# Paired swaps in a minibinder against a BON domain-containing protein

The starting design was a 77-residue minibinder modelled against a BON domain-containing protein from Hyphomicrobiales. All structures and binding outcomes here were computed, and none was measured by experiment.

Target sequence: MGALRHSIDQATAIQKDFEEAYANESGVVGIGISLNDKHDDLAINVQVSKQAIVQKLPKKFDGLDVVVDVVGAVRTF

Starting design: MKKIRIPLWGVEIPKRYELPIENYFKIDKETGETLRLFYDKKTGKAKVRYGDEEYRDATVEVEEDEKGNKRLDIFFN

The binder held the target mainly through two strands. The first, from Lys3 to Pro7, ran along the target's tail, pairing its backbone with target Arg75 and Phe77. The second used Tyr24, Lys26 and Asp28 to make backbone hydrogen bonds to target Ile31, Val29 and Val74, respectively. Binder Glu22 and Arg36 added salt bridges to target Lys16 and Glu19 on a neighbouring helix.

Each mutant carried two binder swaps and was compared with the parent sequence, the best design up to that point.

## 1. K3I and D28N

Lys3 lay against target Phe77 and paired with its backbone, while Asp28 contacted target Ala73 and Val74 and formed a salt bridge with Arg75. Built from the parent sequence, this mutant was predicted to be a far weaker binder. No reliable pose emerged. Neutral asparagine cannot keep a salt bridge, which may have mattered, but the swaps could not be separated.

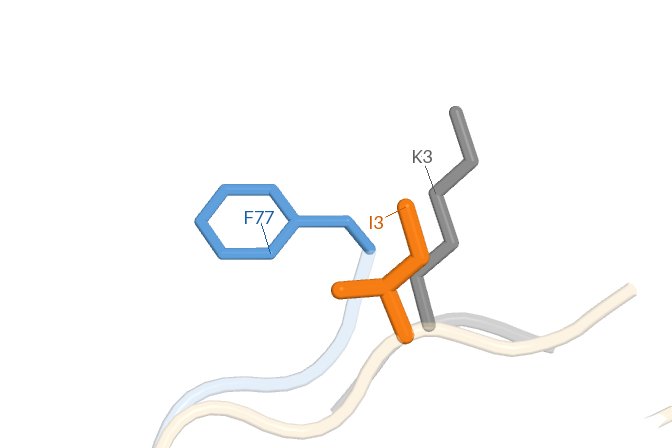
K3I beside target Phe77, with the old side chain gray, the new one orange and the target blue. In every panel, a dashed line is a polar contact in that particular model; only those that persist from model to model count as bonds in the text.

## 2. K3F and P7H

Lys3 met target Phe77, and Pro7 rested on target Gly72, Ala73 and Val74. Per the model, these swaps probably lowered affinity sharply. The complex could not be placed with confidence. Both introduced rings along the tail-binding strand and may have crowded it.

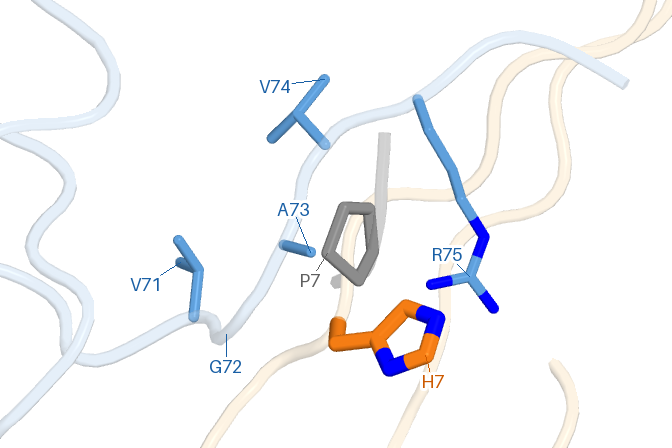
P7H with target residues Val71 to Arg75.

## 3. R5F and D28V

Arg5 paired with the backbone of target Arg75 and leaned on Phe77; Asp28 bonded to target Val74 and countered the charge of Arg75. The predicted interaction suffered greatly, leaving no trustworthy pose. Losing Asp28's negative charge was again a possible cause, though the phenylalanine could equally have been responsible.

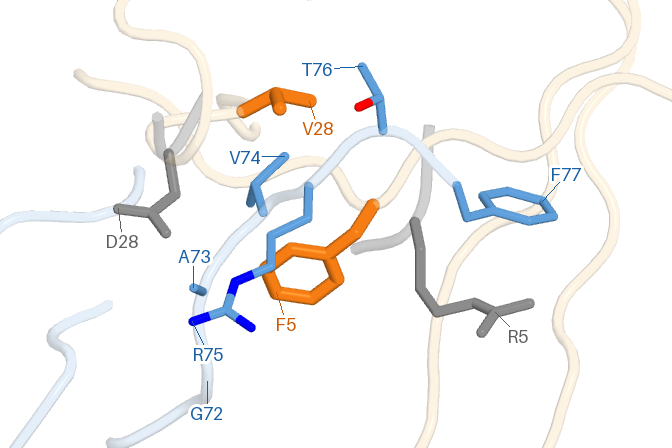
R5F and D28V laid onto the earlier design's pose, with target residues Gly72 to Phe77.

## 4. P7I and K26Y

Pro7 contacted target Gly72 to Val74. Lys26 hydrogen-bonded to the backbone of target Ala23, Glu25 and Val28, and its own backbone paired with Val29. Introduced into the parent sequence, the swaps produced a large loss in predicted binding. The binding mode became uncertain. Losing either proline's rigidity or lysine's hydrogen bonds might explain this.

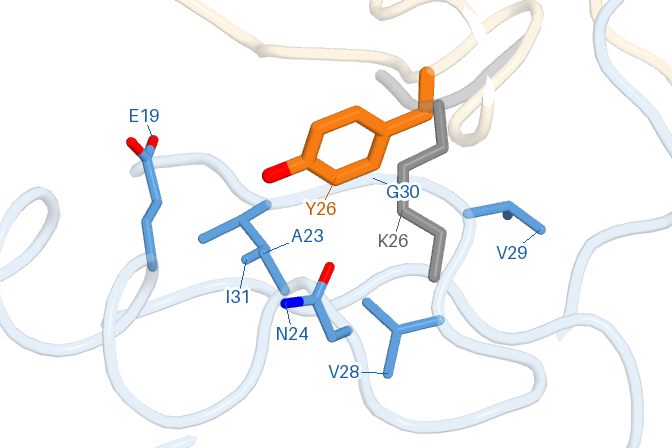
K26Y near target Ala23, Asn24, Val28 and Val29.

## 5. K15F and K26Y

Lys15 sat in a loop without lasting target contact, whereas Lys26 bonded to the target backbone from Ala23 to Val29. The mutant was predicted to be neither stronger nor weaker than the parent sequence. Phe15 stayed clear, but the pose shifted: Tyr26 settled against target Gly30 and Val74, and Pro7 gained a backbone bond to target Gly72. New contacts apparently offset the lost ones. This tolerance of Tyr26 cast suspicion on P7I in mutant 4, unless Phe15 compensated here.

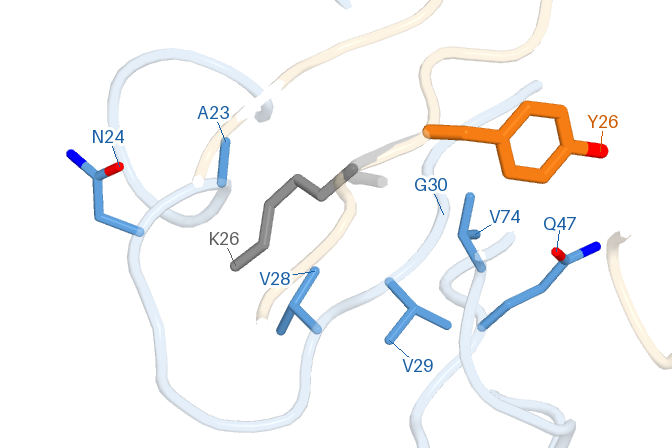
K26Y among target Val28, Val29, Gly30 and Val74.

## 6. K26R and I27F

Lys26 reached the backbone of target Ala23, Glu25 and Val28, and Ile27 touched target Val74. According to the model, the pair probably lowered affinity. Arg26 kept the pairing with target Val29 but turned its side chain to Asn24. Phe27 still met target Val74, although Asp28 lost its backbone bond there. The larger side chains may have loosened this end of the strand.

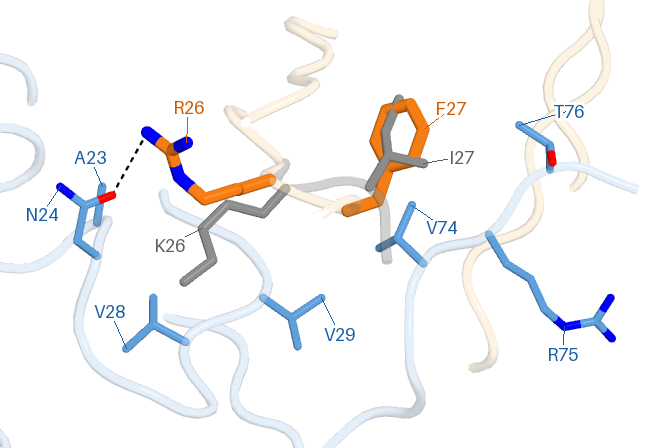
K26R and I27F with target Asn24, Val28, Val29 and Val74.

## 7. L8N and K47I

Leu8, in the loop after the first strand, only grazed target Gln47, and binder Lys47 had no steady contact. The modelled interaction benefited greatly, and this mutant became the parent sequence. Asn8 lay against target Val71 and hydrogen-bonded to its backbone, while Ile47 remained off the interface. Binder Ile4, Ile6 and Trp9 gained contacts with target Thr76, Val71 and Gln47, respectively. A small amide suits exposed backbone and plausibly secured the tail, though an indirect contribution from Ile47 could not be excluded.

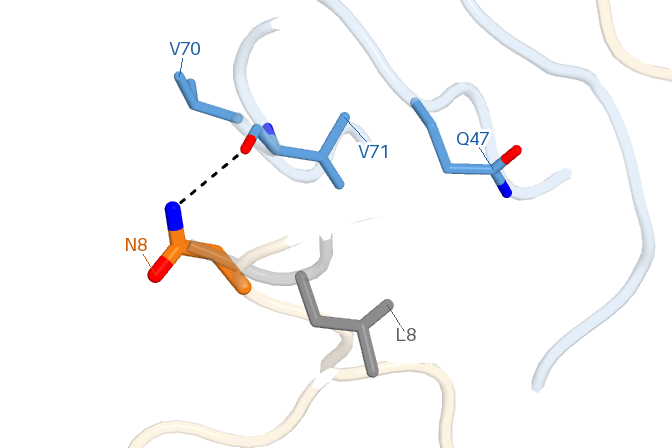
L8N with target Gln47, Val70 and Val71.

## 8. G10A and Y24R

Gly10 brushed target Asp69; Tyr24 lay on target Glu19 and Ala23 and paired with Ile31. In the new parent sequence, these swaps produced a large loss in computed binding. Ala10 made no lasting contact. Arg24 kept the backbone pairing but left the helix, forming no salt bridge with target Glu19. A flat ring probably covered that surface better, and alanine may also have restricted the loop.

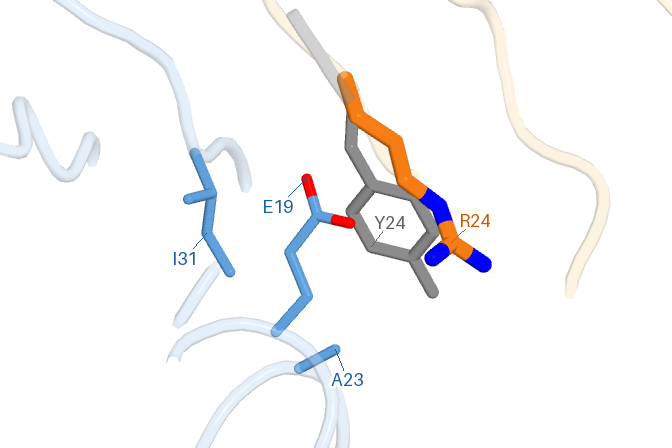
Y24R with target Glu19, Ala23 and Ile31.

## 9. I6N and R16L

Ile6 rested against target Val71, and Arg16 scarcely reached target Leu4. This mutant was predicted to be much the weaker binder, with no dependable pose. Asparagine is polar and favors strands less than isoleucine does, making I6N a plausible but unisolated cause.

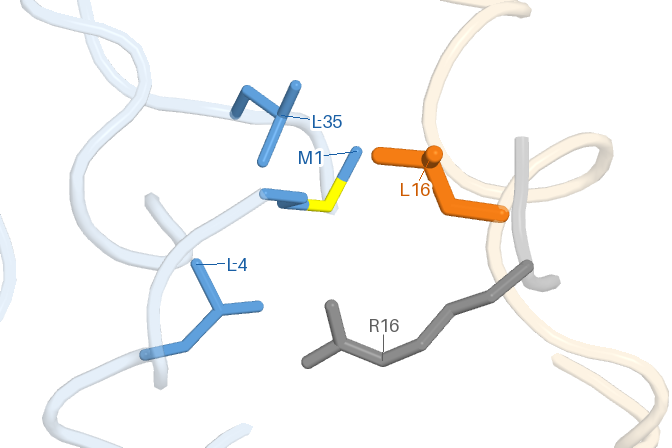
R16L with target Met1, Leu4 and Leu35.

## 10. K3Q and Y24N

Lys3 paired with target Phe77, and Tyr24 covered target Glu19 and Ala23. The model indicated that these swaps probably cut affinity steeply. Gln3 kept the Phe77 contacts and added a hydrogen bond. Asn24 hydrogen-bonded to target Glu19 and still paired with Ile31, but no longer covered the helix. As in mutant 8, a polar group seemed a poor substitute for the ring.

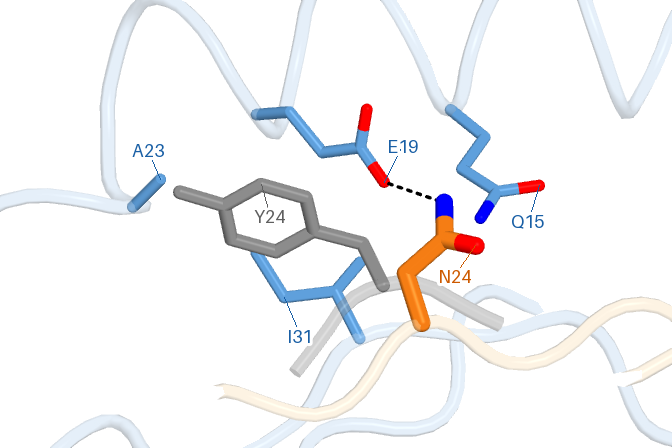
Y24N with target Gln15, Glu19, Ala23 and Ile31.

## 11. I4Y and N8V

Ile4 touched target Thr76, and Asn8 bonded to the backbone of target Val71. The predicted interaction suffered severely. The pose moved, leaving Tyr4 without a steady partner and Val8 paired with target Phe77 in place of Lys3. Valine's side chain cannot hydrogen-bond, which, perhaps with tyrosine's bulk, may have let the tail slip out of register.

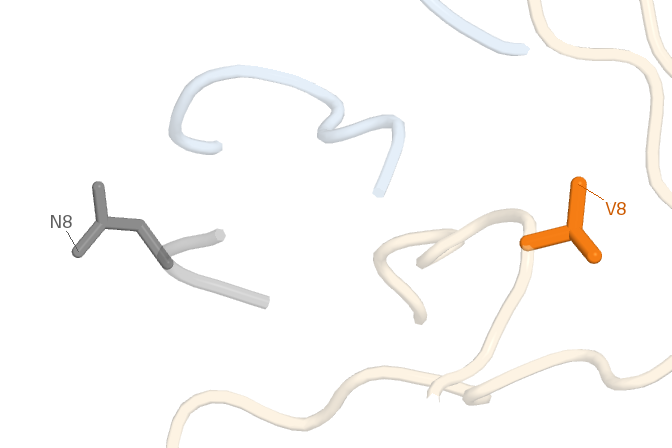
N8V, with the old binder laid onto the new pose and no target residue close enough to be drawn.

## 12. E12R and I21K

Glu12 paired with the backbone of target Leu35 and hydrogen-bonded to His39; Ile21 contacted target Ile8 and Ile33. Together, the swaps produced a large loss in predicted binding. Arg12 formed salt bridges with target Asp37 and Asp69, while Lys21 lost touch with the target and Pro14 left target Leu42. The new charge pairs apparently could not repay the lost hydrophobic and backbone contacts.

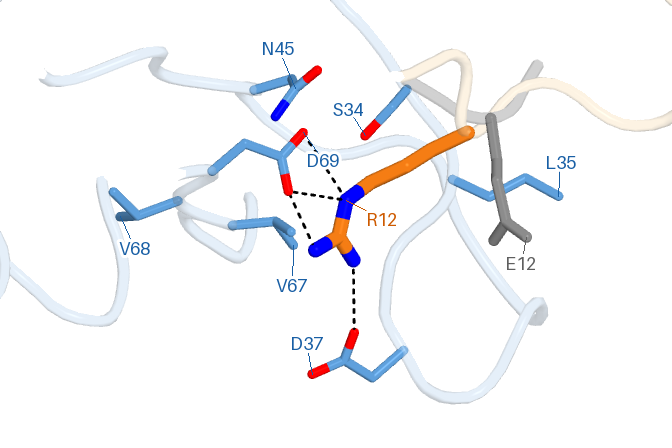
E12R with target Ser34, Leu35, Asp37, Val67 and Asp69.

## 13. I6Y and G10R

Ile6 sat against target Val71, and Gly10 lay at the edge of target Asp69. The mutant was predicted to bind far more weakly than the parent sequence. No credible pose was found. Tyrosine may have been too large beside the tail, or the loop may have needed glycine's flexibility.

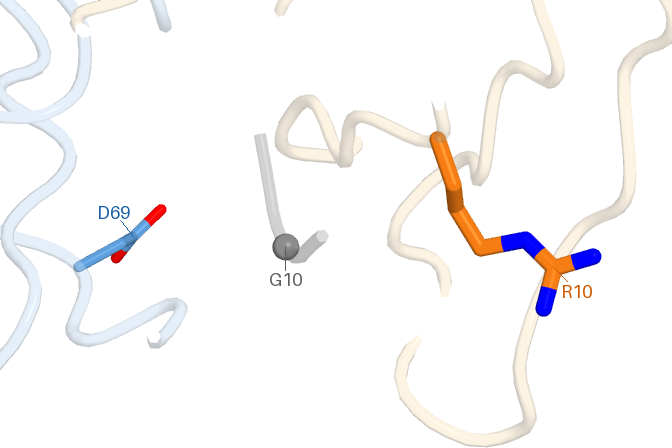
G10R laid onto the earlier design's pose, beside target Asp69.

## 14. E12M and E22Q

Glu12 bonded to target Leu35 and His39, and Glu22 formed a salt bridge with target Lys16. Per the model, the pair probably did not alter affinity, and the parent sequence was kept. Met12 had no stable contact, while Gln22 hydrogen-bonded to target Thr12 and Gln15 and touched Ile33. These gains may have balanced the losses, suggesting that neither glutamate was indispensable.

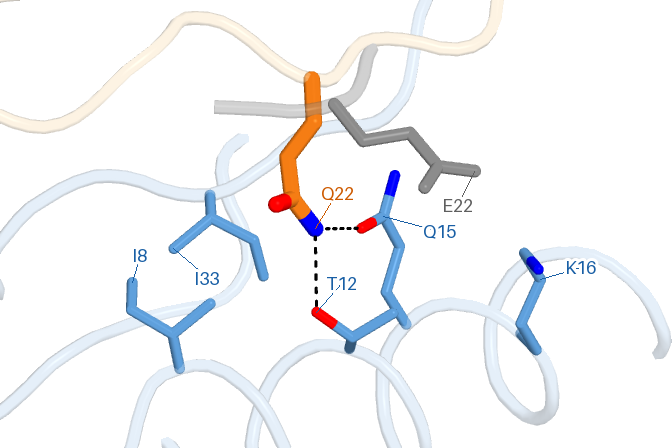
E22Q with target Thr12, Gln15, Lys16 and Ile33.

## 15. Y24L and K26I

Tyr24 and Lys26 paired with target Ile31 and Val29, their side chains reaching the end of the target helix around Ala23. The computed interaction suffered heavily. In a shifted pose, both pairings disappeared: Leu24 only skimmed target Ile31, Gly32 and Gln47, and Ile26 moved to target Val74. Hydrophobic character alone seemed insufficient to hold this strand in place.

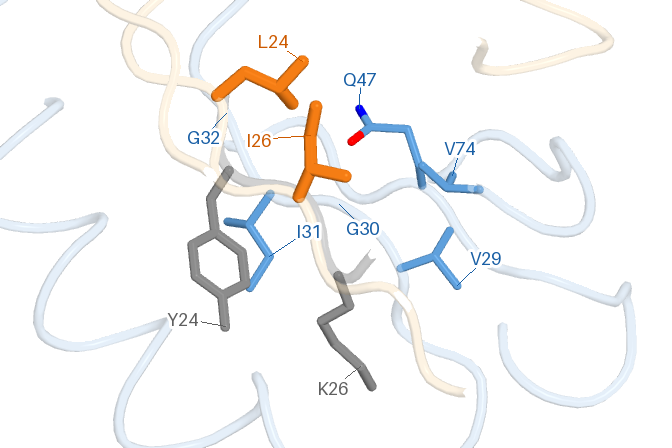
K26I and Y24L, with the old binder laid onto the new pose, near target Val29 to Gly32, Gln47 and Val74.

## 16. K41L and E64I

Lys41 made marginal contact with target Asp9, and Glu64 had no steady target contact. Introduced into the parent sequence, the swaps produced a gain in predicted binding and were carried forward. Neither new residue engaged the target. Elsewhere, Pro14 gained target Leu4, and Leu19 replaced Ile21 against target Ile8. The contacts did not explain how the swaps helped; an effect on the binder's own fold was possible.

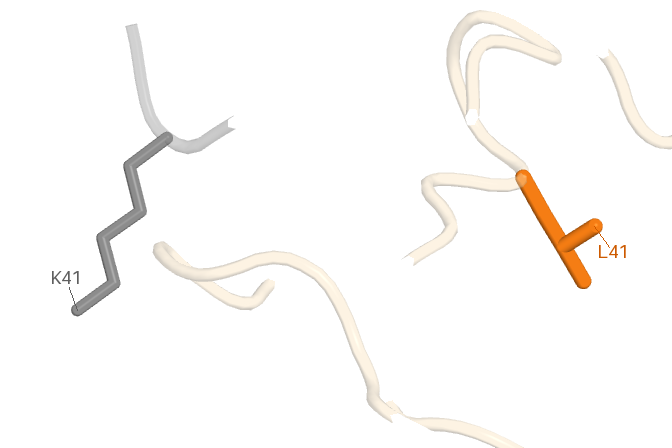
K41L, with the old binder laid onto the new pose and no target residue near enough to be drawn.

## 17. N8D and D73Y

Asn8 hydrogen-bonded to the backbone of target Val71, while binder Asp73 no longer had a steady contact. This mutant was predicted to be a far weaker binder than the parent sequence. Asp8 lost the bond and only grazed target Val70 to Gly72; Tyr73 stayed off the interface. Aspartate matches asparagine in shape but is charged and lacks its hydrogen-bond donor, a likely explanation, although D73Y may have contributed.

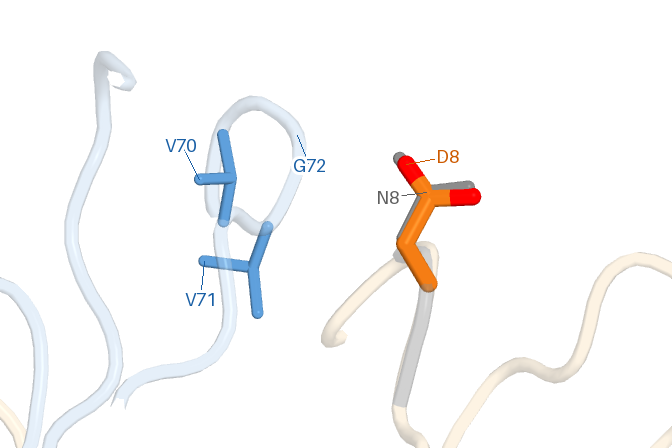
N8D with target Val70, Val71 and Gly72.

## The final design

Mutant 16 was the best overall. It carried L8N, K41L, K47I and E64I, had a confidently modelled interface, and was predicted to bind far better than the starting design.

Final sequence: MKKIRIPNWGVEIPKRYELPIENYFKIDKETGETLRLFYDLKTGKAIVRYGDEEYRDATVEVEIDEKGNKRLDIFFN

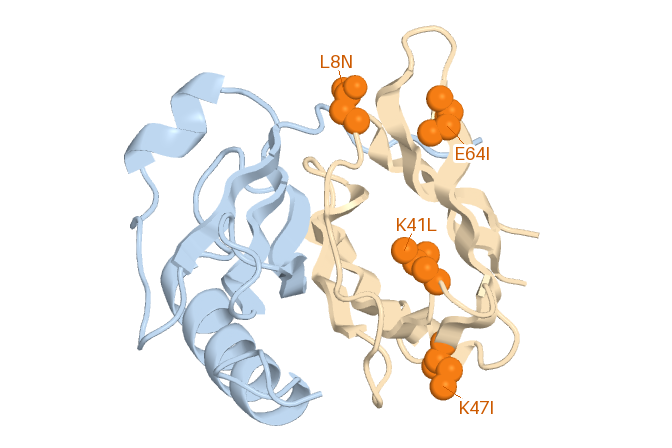
The whole final complex, with the target pale blue, the binder pale orange and side chains that differ from the start as orange spheres.

## What the target wants from a binder

The predictions favored backbone pairing at two sites: binder positions 3 and 5 with target Phe77 and Arg75, and positions 24 and 26 with target Ile31 and Val29. Along the target's tail, they favored compact hydrophobic residues (Ile4, Ile6 and Pro7), followed by a neutral amide, Asn8, bonding to target Val71.

At the target helix, they favored the aromatic ring of Tyr24 over Glu19 and Ala23, with Lys26 reaching the backbone beyond; tyrosine at 26 was tolerated once, in a shifted pose. Binder Pro14, Tyr17 and Leu19 covered the hydrophobic patch formed by target Leu4, Ile8, Leu35 and Leu42. Binder Glu22 and Arg36 complemented target Lys16 and Glu19, although Glu22 and Glu12 could be replaced together without predicted cost.

The predictions disfavored bulky rings in the first strand, valine or aspartate at position 8, non-aromatic residues at 24, and lysine at 21. Mutants that replaced Gly10 or Asp28 also fared poorly. Because every swap was tested with a partner, these preferences remain inferences, best supported at positions 8 and 24, where several replacements pointed the same way.